Engineer: The target is a PIN domain-containing protein, possibly a single domain of it. Its site is mostly helical, mixing hydrophobic and charged side chains.

Target: MASKIFIDANVLLDFTLKRDNYPVTRQLFSHIVAGKVAAFVTPSVIHITAYWLVKAYGNSKTKEILLGLLAHIKVIDTSHEIVLNAISSRMTDIEDALQYYTALHFQTDYFISEDKKLKKSAIASLPVFTVKEFLALL

Starting minibinder, 90 residues: MLSLTEKLYYSLYLIYYFFVDGEKKLSDEEIKEFMKNAAEEIKEDENKKYTEEEVKEEVDEVFKKHPEISKYFEKNKPLIISSAIEILAN

A model of the two together, with the target as the first chain:
């Protein structure tokens, strides 16, 4: 059974904008595109990603990139109850809390992020791994 | 709702833009693996079986409509077609 991972917006941007961490994210996304890892995002991760991709590439190319990605990554929703749980949690960053609790409710195995503060806040059932840390498990 | 032609195009576009133009060229094995998984995702999404001829026609249409795809994958076209057929026509 393939591992289920949640991908935060910065990991997605590292790949799609080909930023400094692109060589590492390329390895992750090769596993996703090959179907060896099941990847999930929220609509808000797509929203954040699209905002920066439009600035870099314009609307047309951004749509092509996102439609290609969405052939392989799935969008999961955040229910009212998840929002309440996230906002009432100890996580100080509300956006991080919303993504983390959505991934937790969906029962993903790992939350993929470079955010050290989020990693420190993670609970045992959903550890936060960097891209490199996750790739070391494969 | 996206057509089969569009789904195949966007999958090939992703491969072209991010994996072929990156630091590492894709092997035939990698292209096969990526195309088979893309076809699996399409199959799950549509719950429809295609004929081999239908799949070939749709890949041909992608190559015809998109010069960047046809130029880059010209030698891989038979592999792309056979990989897609294996999943979508079976």
């Amino acid at each position: 059974m393939a591992s289920k991972i949640f991908i935060d917006a910065n990991v997605l941007l590292d790949f799609t904008l080909k930023r400094d961490n692109y060589p590492v994210t390329r390895q992750l996304f090769s596993h996703i595109v090959a179907g060896k890892v099941a990847a999930f995002v929220t609509p808000s991760v797509i929203h954040i990603t699209a905002y920066w991709l439009v600035k870099a590439y314009g609307n047309s190319k951004t749509k092509e990139i996102l439609l290609g990605l969405l052939a392989h990554i799935k969008v999961i929703d955040t229910s009212h109850e998840i929002v309440l749980n996230a906002i009432s949690s100890r996580m100080t960053d509300i956006e991080d809390a919303l993504q983390y609790y959505t991934a937790l409710h969906f029962q993903t195995d790992y939350f993929i992020s470079e955010d050290k503060k989020l990693k420190k806040s993670a609970i045992a059932s959903l550890p936060v791994f960097t891209v490199k840390e996750f790739l070391a498990l494969l | 709702m996206l057509s089969l032609t569009e789904k195949l195009y966007y999958s090939l576009y992703l491969i072209y833009y991010f994996f072929v133009d990156g630091e590492k060229k894709l092997s035939d094995e990698e292209i096969k693996e990526f195309m088979k998984n893309a076809a699996e995702e399409i199959k799950e999404d549509e719950n429809k079986k295609y004929t081999e001829e239908e799949v070939k026609e749709e890949v041909d249409e992608v190559f015809k409509k998109h010069p960047e795809i046809s130029k880059y994958f010209e030698k891989n076209k038979p592999l792309i077609i056979s990989s897609a057929i294996e999943i979508l026509a079976n």

Analyst: Every structure, gain, loss and neutral result here is a computational estimate, not a measurement. Each step modifies the incumbent, the best design so far.

Engineer: What about V20P with E41M? The binder's loop residue V20 has no stable contact, while E41 in helix 2 forms a salt bridge with target K74.

Analyst: Computed binding goes up, and both are kept. P20 grazes target R26, and M41 lies against target A71, H72 and K74. Added nonpolar contact may help, but neither change is isolated.

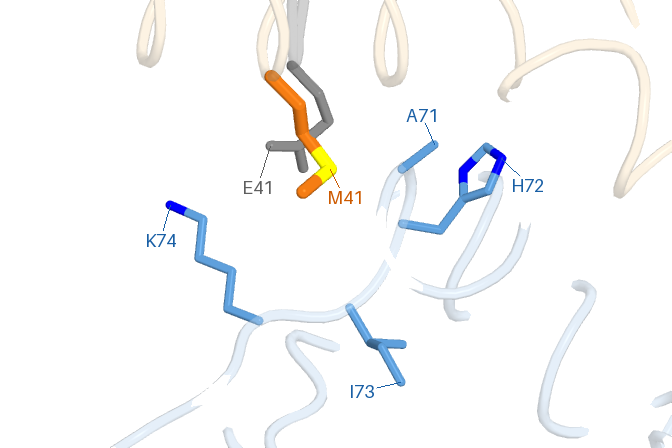
E41M near target A71, H72 and K74, with the old side chain gray, the new orange and target residues blue. The close-ups each come from a single predicted structure, whose polar contacts are dashed; the text follows the consensus of the predictions, so the two can differ.

Engineer: And F18V in helix 1? The ring touches target F15, T16, K18 and I65, with backbone hydrogen bonds to Y22 and R26.

Analyst: A predicted gain, carried forward. Valine keeps the bond to target R26 and meets F29 and S30. Its compact shape probably lets the helix settle, as binder L14 now reaches target V33.

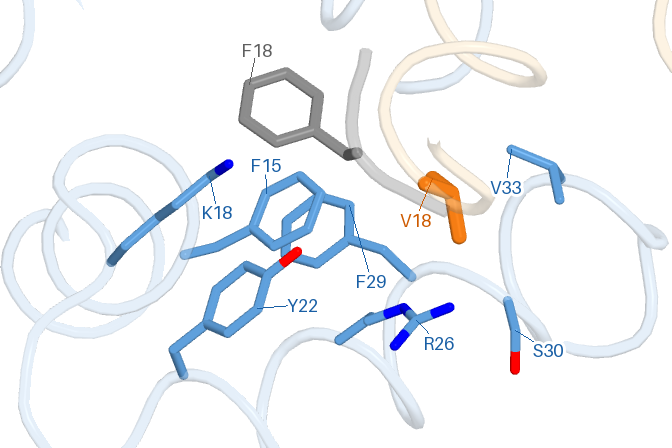
F18V among target F15, R26, F29 and S30.

Engineer: Y9F, F19R and F34Y? Y9 hydrogen-bonds to target E64, F19 touches target S30, and F34 covers target V33 and A34.

Analyst: Predicted affinity decreases, so the incumbent stays. F9 lacks the bonding hydroxyl, R19 only brushes target R26, and Y34 keeps the same partners. Lost polar contacts may contribute, including binder E23's salt bridge to R26.

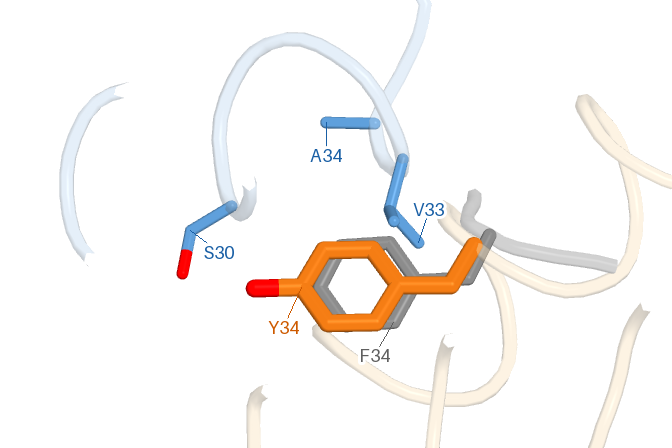
F34Y beside target S30, V33 and A34.

Engineer: I80L, in helix 4, where isoleucine makes no lasting target contact?

Analyst: It is predicted to be neutral and isn't adopted. Leucine makes none either, as suits a conservative swap away from the interface.

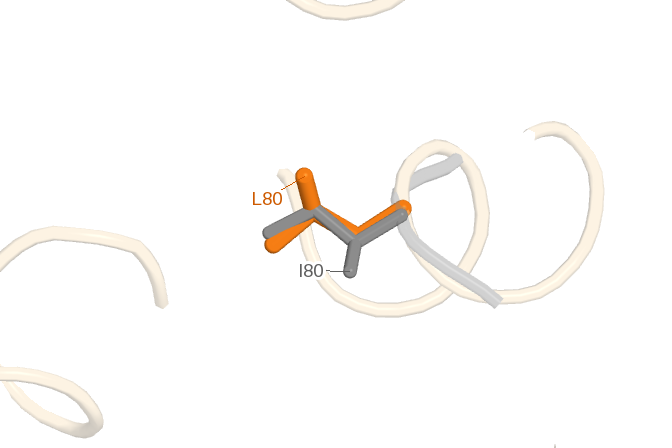
I80L, with no target residue near enough to draw.

Engineer: L14I with A38L? L14 in helix 1 nestles among target V33, G68, L69 and H72; A38 in helix 2 grazes H72.

Analyst: A large predicted loss, so neither stays. I14 retains only target G68 and L69, and L38 brushes target A71. Either branching nearer the backbone at 14 or extra bulk at 38 could spoil the fit.

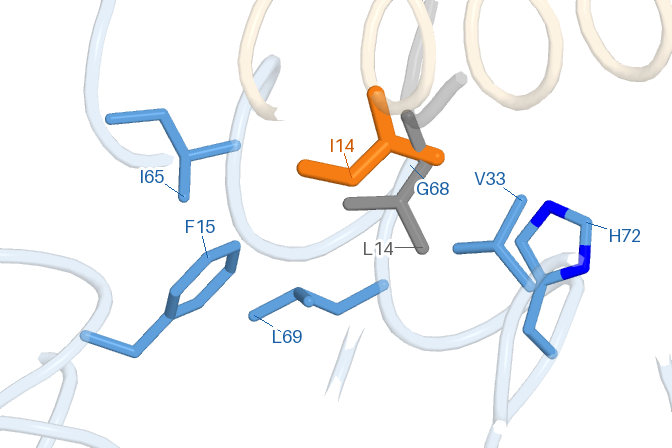
L14I among target V33, G68, L69 and H72.

Engineer: V18A, where valine contacts target R26, F29 and S30?

Analyst: The calculation disfavors it, and valine remains. Alanine instead touches target F15, with a backbone bond to Y22. A lone methyl is probably too small to fill valine's space.

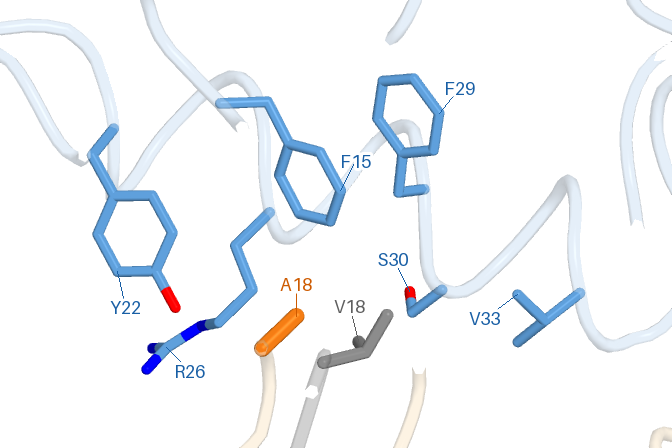
V18A near target F15, Y22, F29 and S30.

Engineer: S11Y, L14E and M41L? S11 skims target A71 and H72, L14 sits between target V33 and L69, and M41 rests on target H72 and K74.

Analyst: Computed binding goes down sharply, and the set is dropped. Y11 and E14 hydrogen-bond to the target backbone at A71 and L69 respectively, while L41 makes only glancing contact. Burying glutamate's charge may outweigh those bonds, though the changes aren't separated.

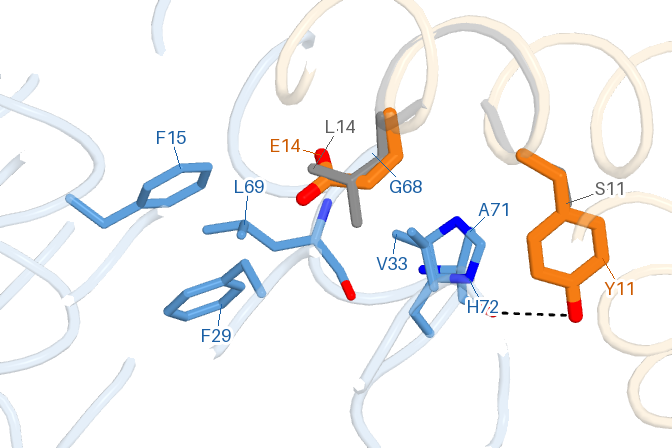
L14E and S11Y beside target L69, A71 and H72.

Engineer: M41Y alone, replacing that methionine on target H72 and K74?

Analyst: It is predicted to be strongly deleterious and is discarded. Tyrosine contacts target A71 instead, and binder E44 loses its salt bridge to K74. The rigid ring may be too bulky here.

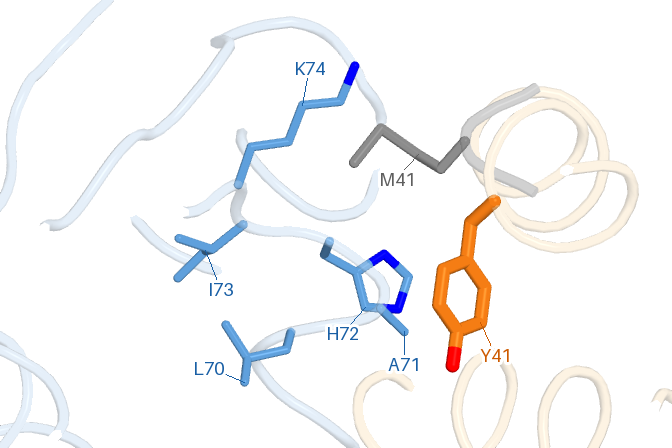
M41Y near target A71, H72 and K74.

Engineer: Y13L, E33K and N37E? Y13 lies on target E64 and I65, E33 touches target A34, and N37 hydrogen-bonds to the backbone of target I32 and V33.

Analyst: Predicted affinity decreases greatly, and the incumbent holds. The binder can't be placed reliably, so contacts offer no explanation. One possibility is that glutamate cannot donate hydrogen bonds as asparagine does.

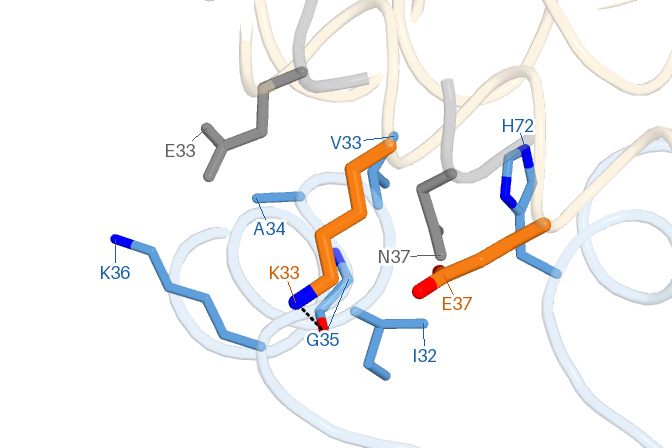
N37E and E33K by target I32, V33, A34 and K36.

Engineer: V18K, at the valine against target F29 and S30?

Analyst: Strongly disfavored by the calculation, and not kept. The contacts switch to target F15 and Y22, and binder L14 loses target V33. A long, charged chain probably suits this largely nonpolar spot poorly.

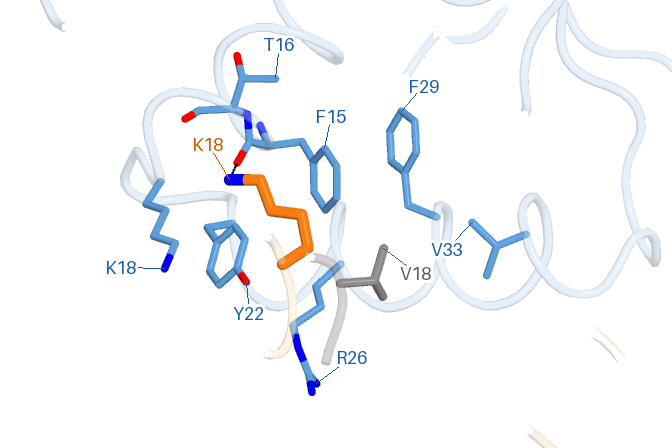
V18K among target F15, Y22, R26 and F29.

Engineer: Y17I, M41N and I80L? Y17 in helix 1 touches target F15 and I65 and bonds to T16's backbone. M41 rests on target H72 and K74, and I80 has no partner.

Analyst: Predicted affinity increases, and all three join the incumbent. I17 keeps target F15, which binder V18 now also reaches, and N41 hydrogen-bonds to target A71's backbone. Since I80L alone is neutral, the benefit probably comes from one or both of the others.

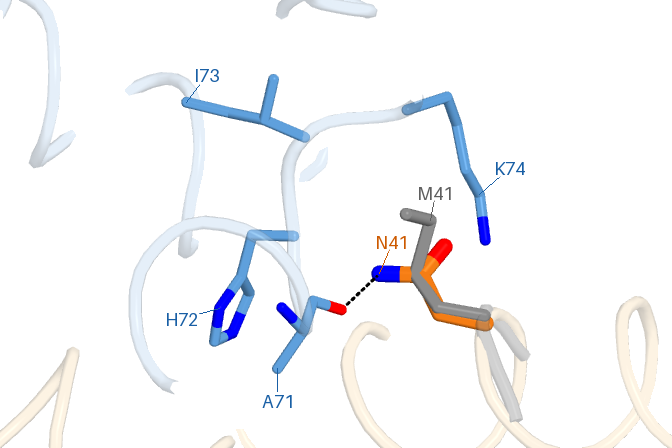
M41N beside target A71, H72 and K74.

Engineer: Y13F with V18F? Y13 covers target E64 and I65, and V18 meets target F15, F29 and S30.

Analyst: A large predicted loss; both are dropped. F13 keeps its partners, but F18 returns to its earlier contacts, and binder L14 and I17 lose target V33 and F15 respectively. The earlier F18V result points to bulk at 18, though the missing hydroxyl could matter too.

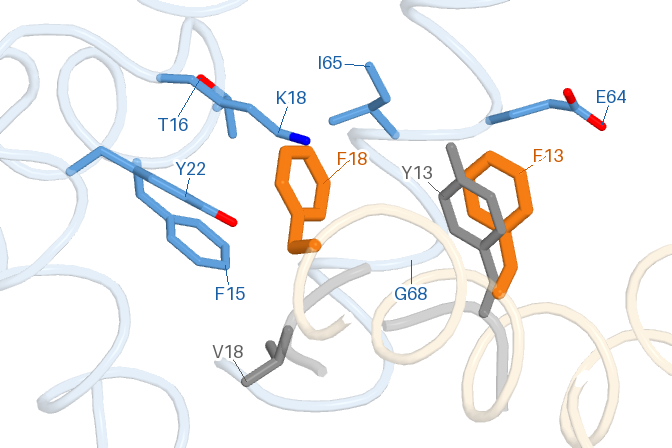
V18F and Y13F near target F15, K18, E64 and I65.

Engineer: A38D, at the alanine grazing target H72?

Analyst: Computed binding goes down steeply, so alanine stays. Aspartate finds no stable partner, and the binder shifts, losing Y9's bond to target E64. There may be too little room or water for a carboxylate.

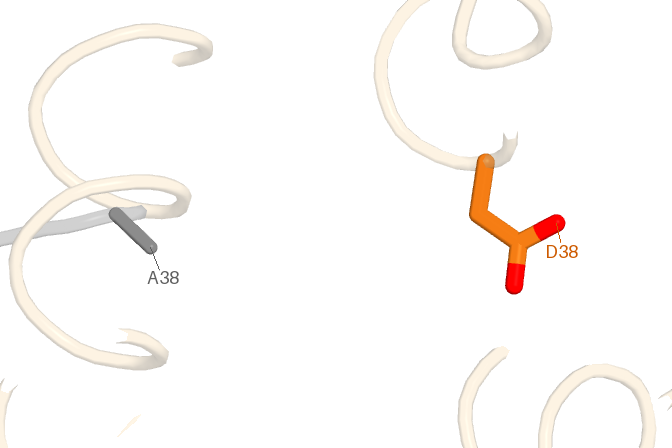
A38D with the old binder overlaid on the new pose and no target residue close enough to draw.

Engineer: L14P, at the leucine contacting target V33, G68, L69 and H72?

Analyst: The calculation strongly disfavors it, and leucine remains. Proline reaches only target G68 and H72. Lacking a backbone amide hydrogen, it probably also distorts helix 1.

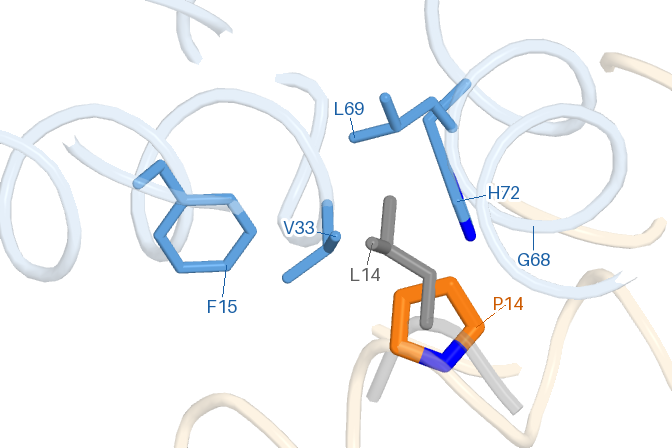
L14P among target V33, G68, L69 and H72.

Engineer: D45E in helix 2, where aspartate forms a salt bridge with target K74?

Analyst: Computed binding is about level, and the incumbent stands. Glutamate loses the bridge, suggesting this pairing contributes little.

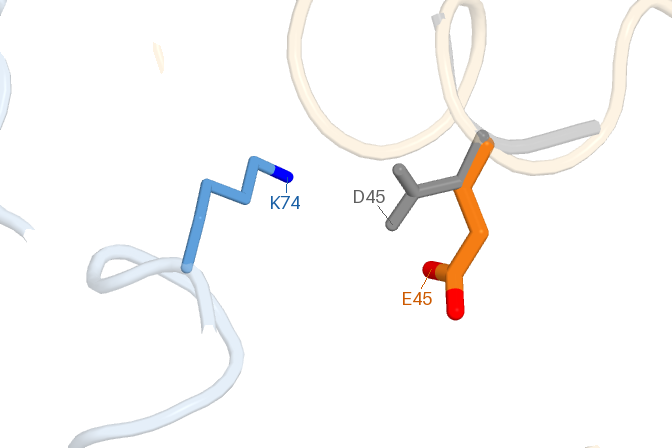
D45E near target K74.

Engineer: Y13S, at the ring over target E64 and I65?

Analyst: A predicted loss, so tyrosine stays. Serine merely skims target G68 and is probably too short to replace the ring's packing.

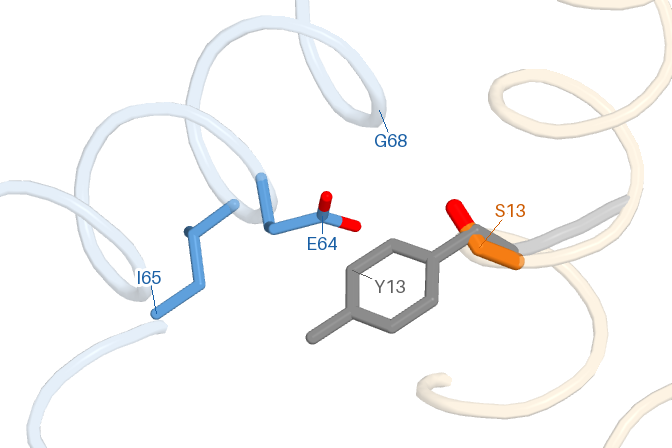
Y13S beside target E64, I65 and G68.

Engineer: Which design comes out best?

Analyst: The one carrying Y17I, F18V, V20P, E41N and I80L, a large predicted gain over the start with a confidently modelled interface.

Final sequence: MLSLTEKLYYSLYLIYIVFPDGEKKLSDEEIKEFMKNAAENIKEDENKKYTEEEVKEEVDEVFKKHPEISKYFEKNKPLLISSAIEILAN

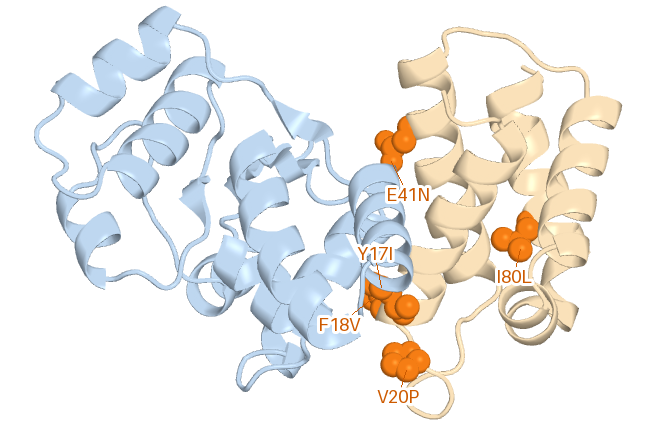
The final complex, with the target pale blue, the binder pale orange and side chains differing from the start as orange spheres.

Engineer: What does this target want from a binder?

Analyst: Along helix 1, the predictions favor tyrosines at 9, 10 and 13 around target E64, leucine at 14 between target V33 and L69, and compact valine at 18 against target F15 and F29, with nonpolar I15 and I17 alongside. On helix 2, they favor F34 over target V33 and A34, a small residue at 38, and asparagines at 37 and 41 bonding to the target backbone, though the evidence for 9, 34, 37 and asparagine at 41 comes from combined changes, and for 10 and 15 from contacts alone. They argue against proline at 14, serine at 13, tyrosine at 41, alanine or a ring at 18, and lysine at 18, aspartate at 38 or, probably, charge at 14.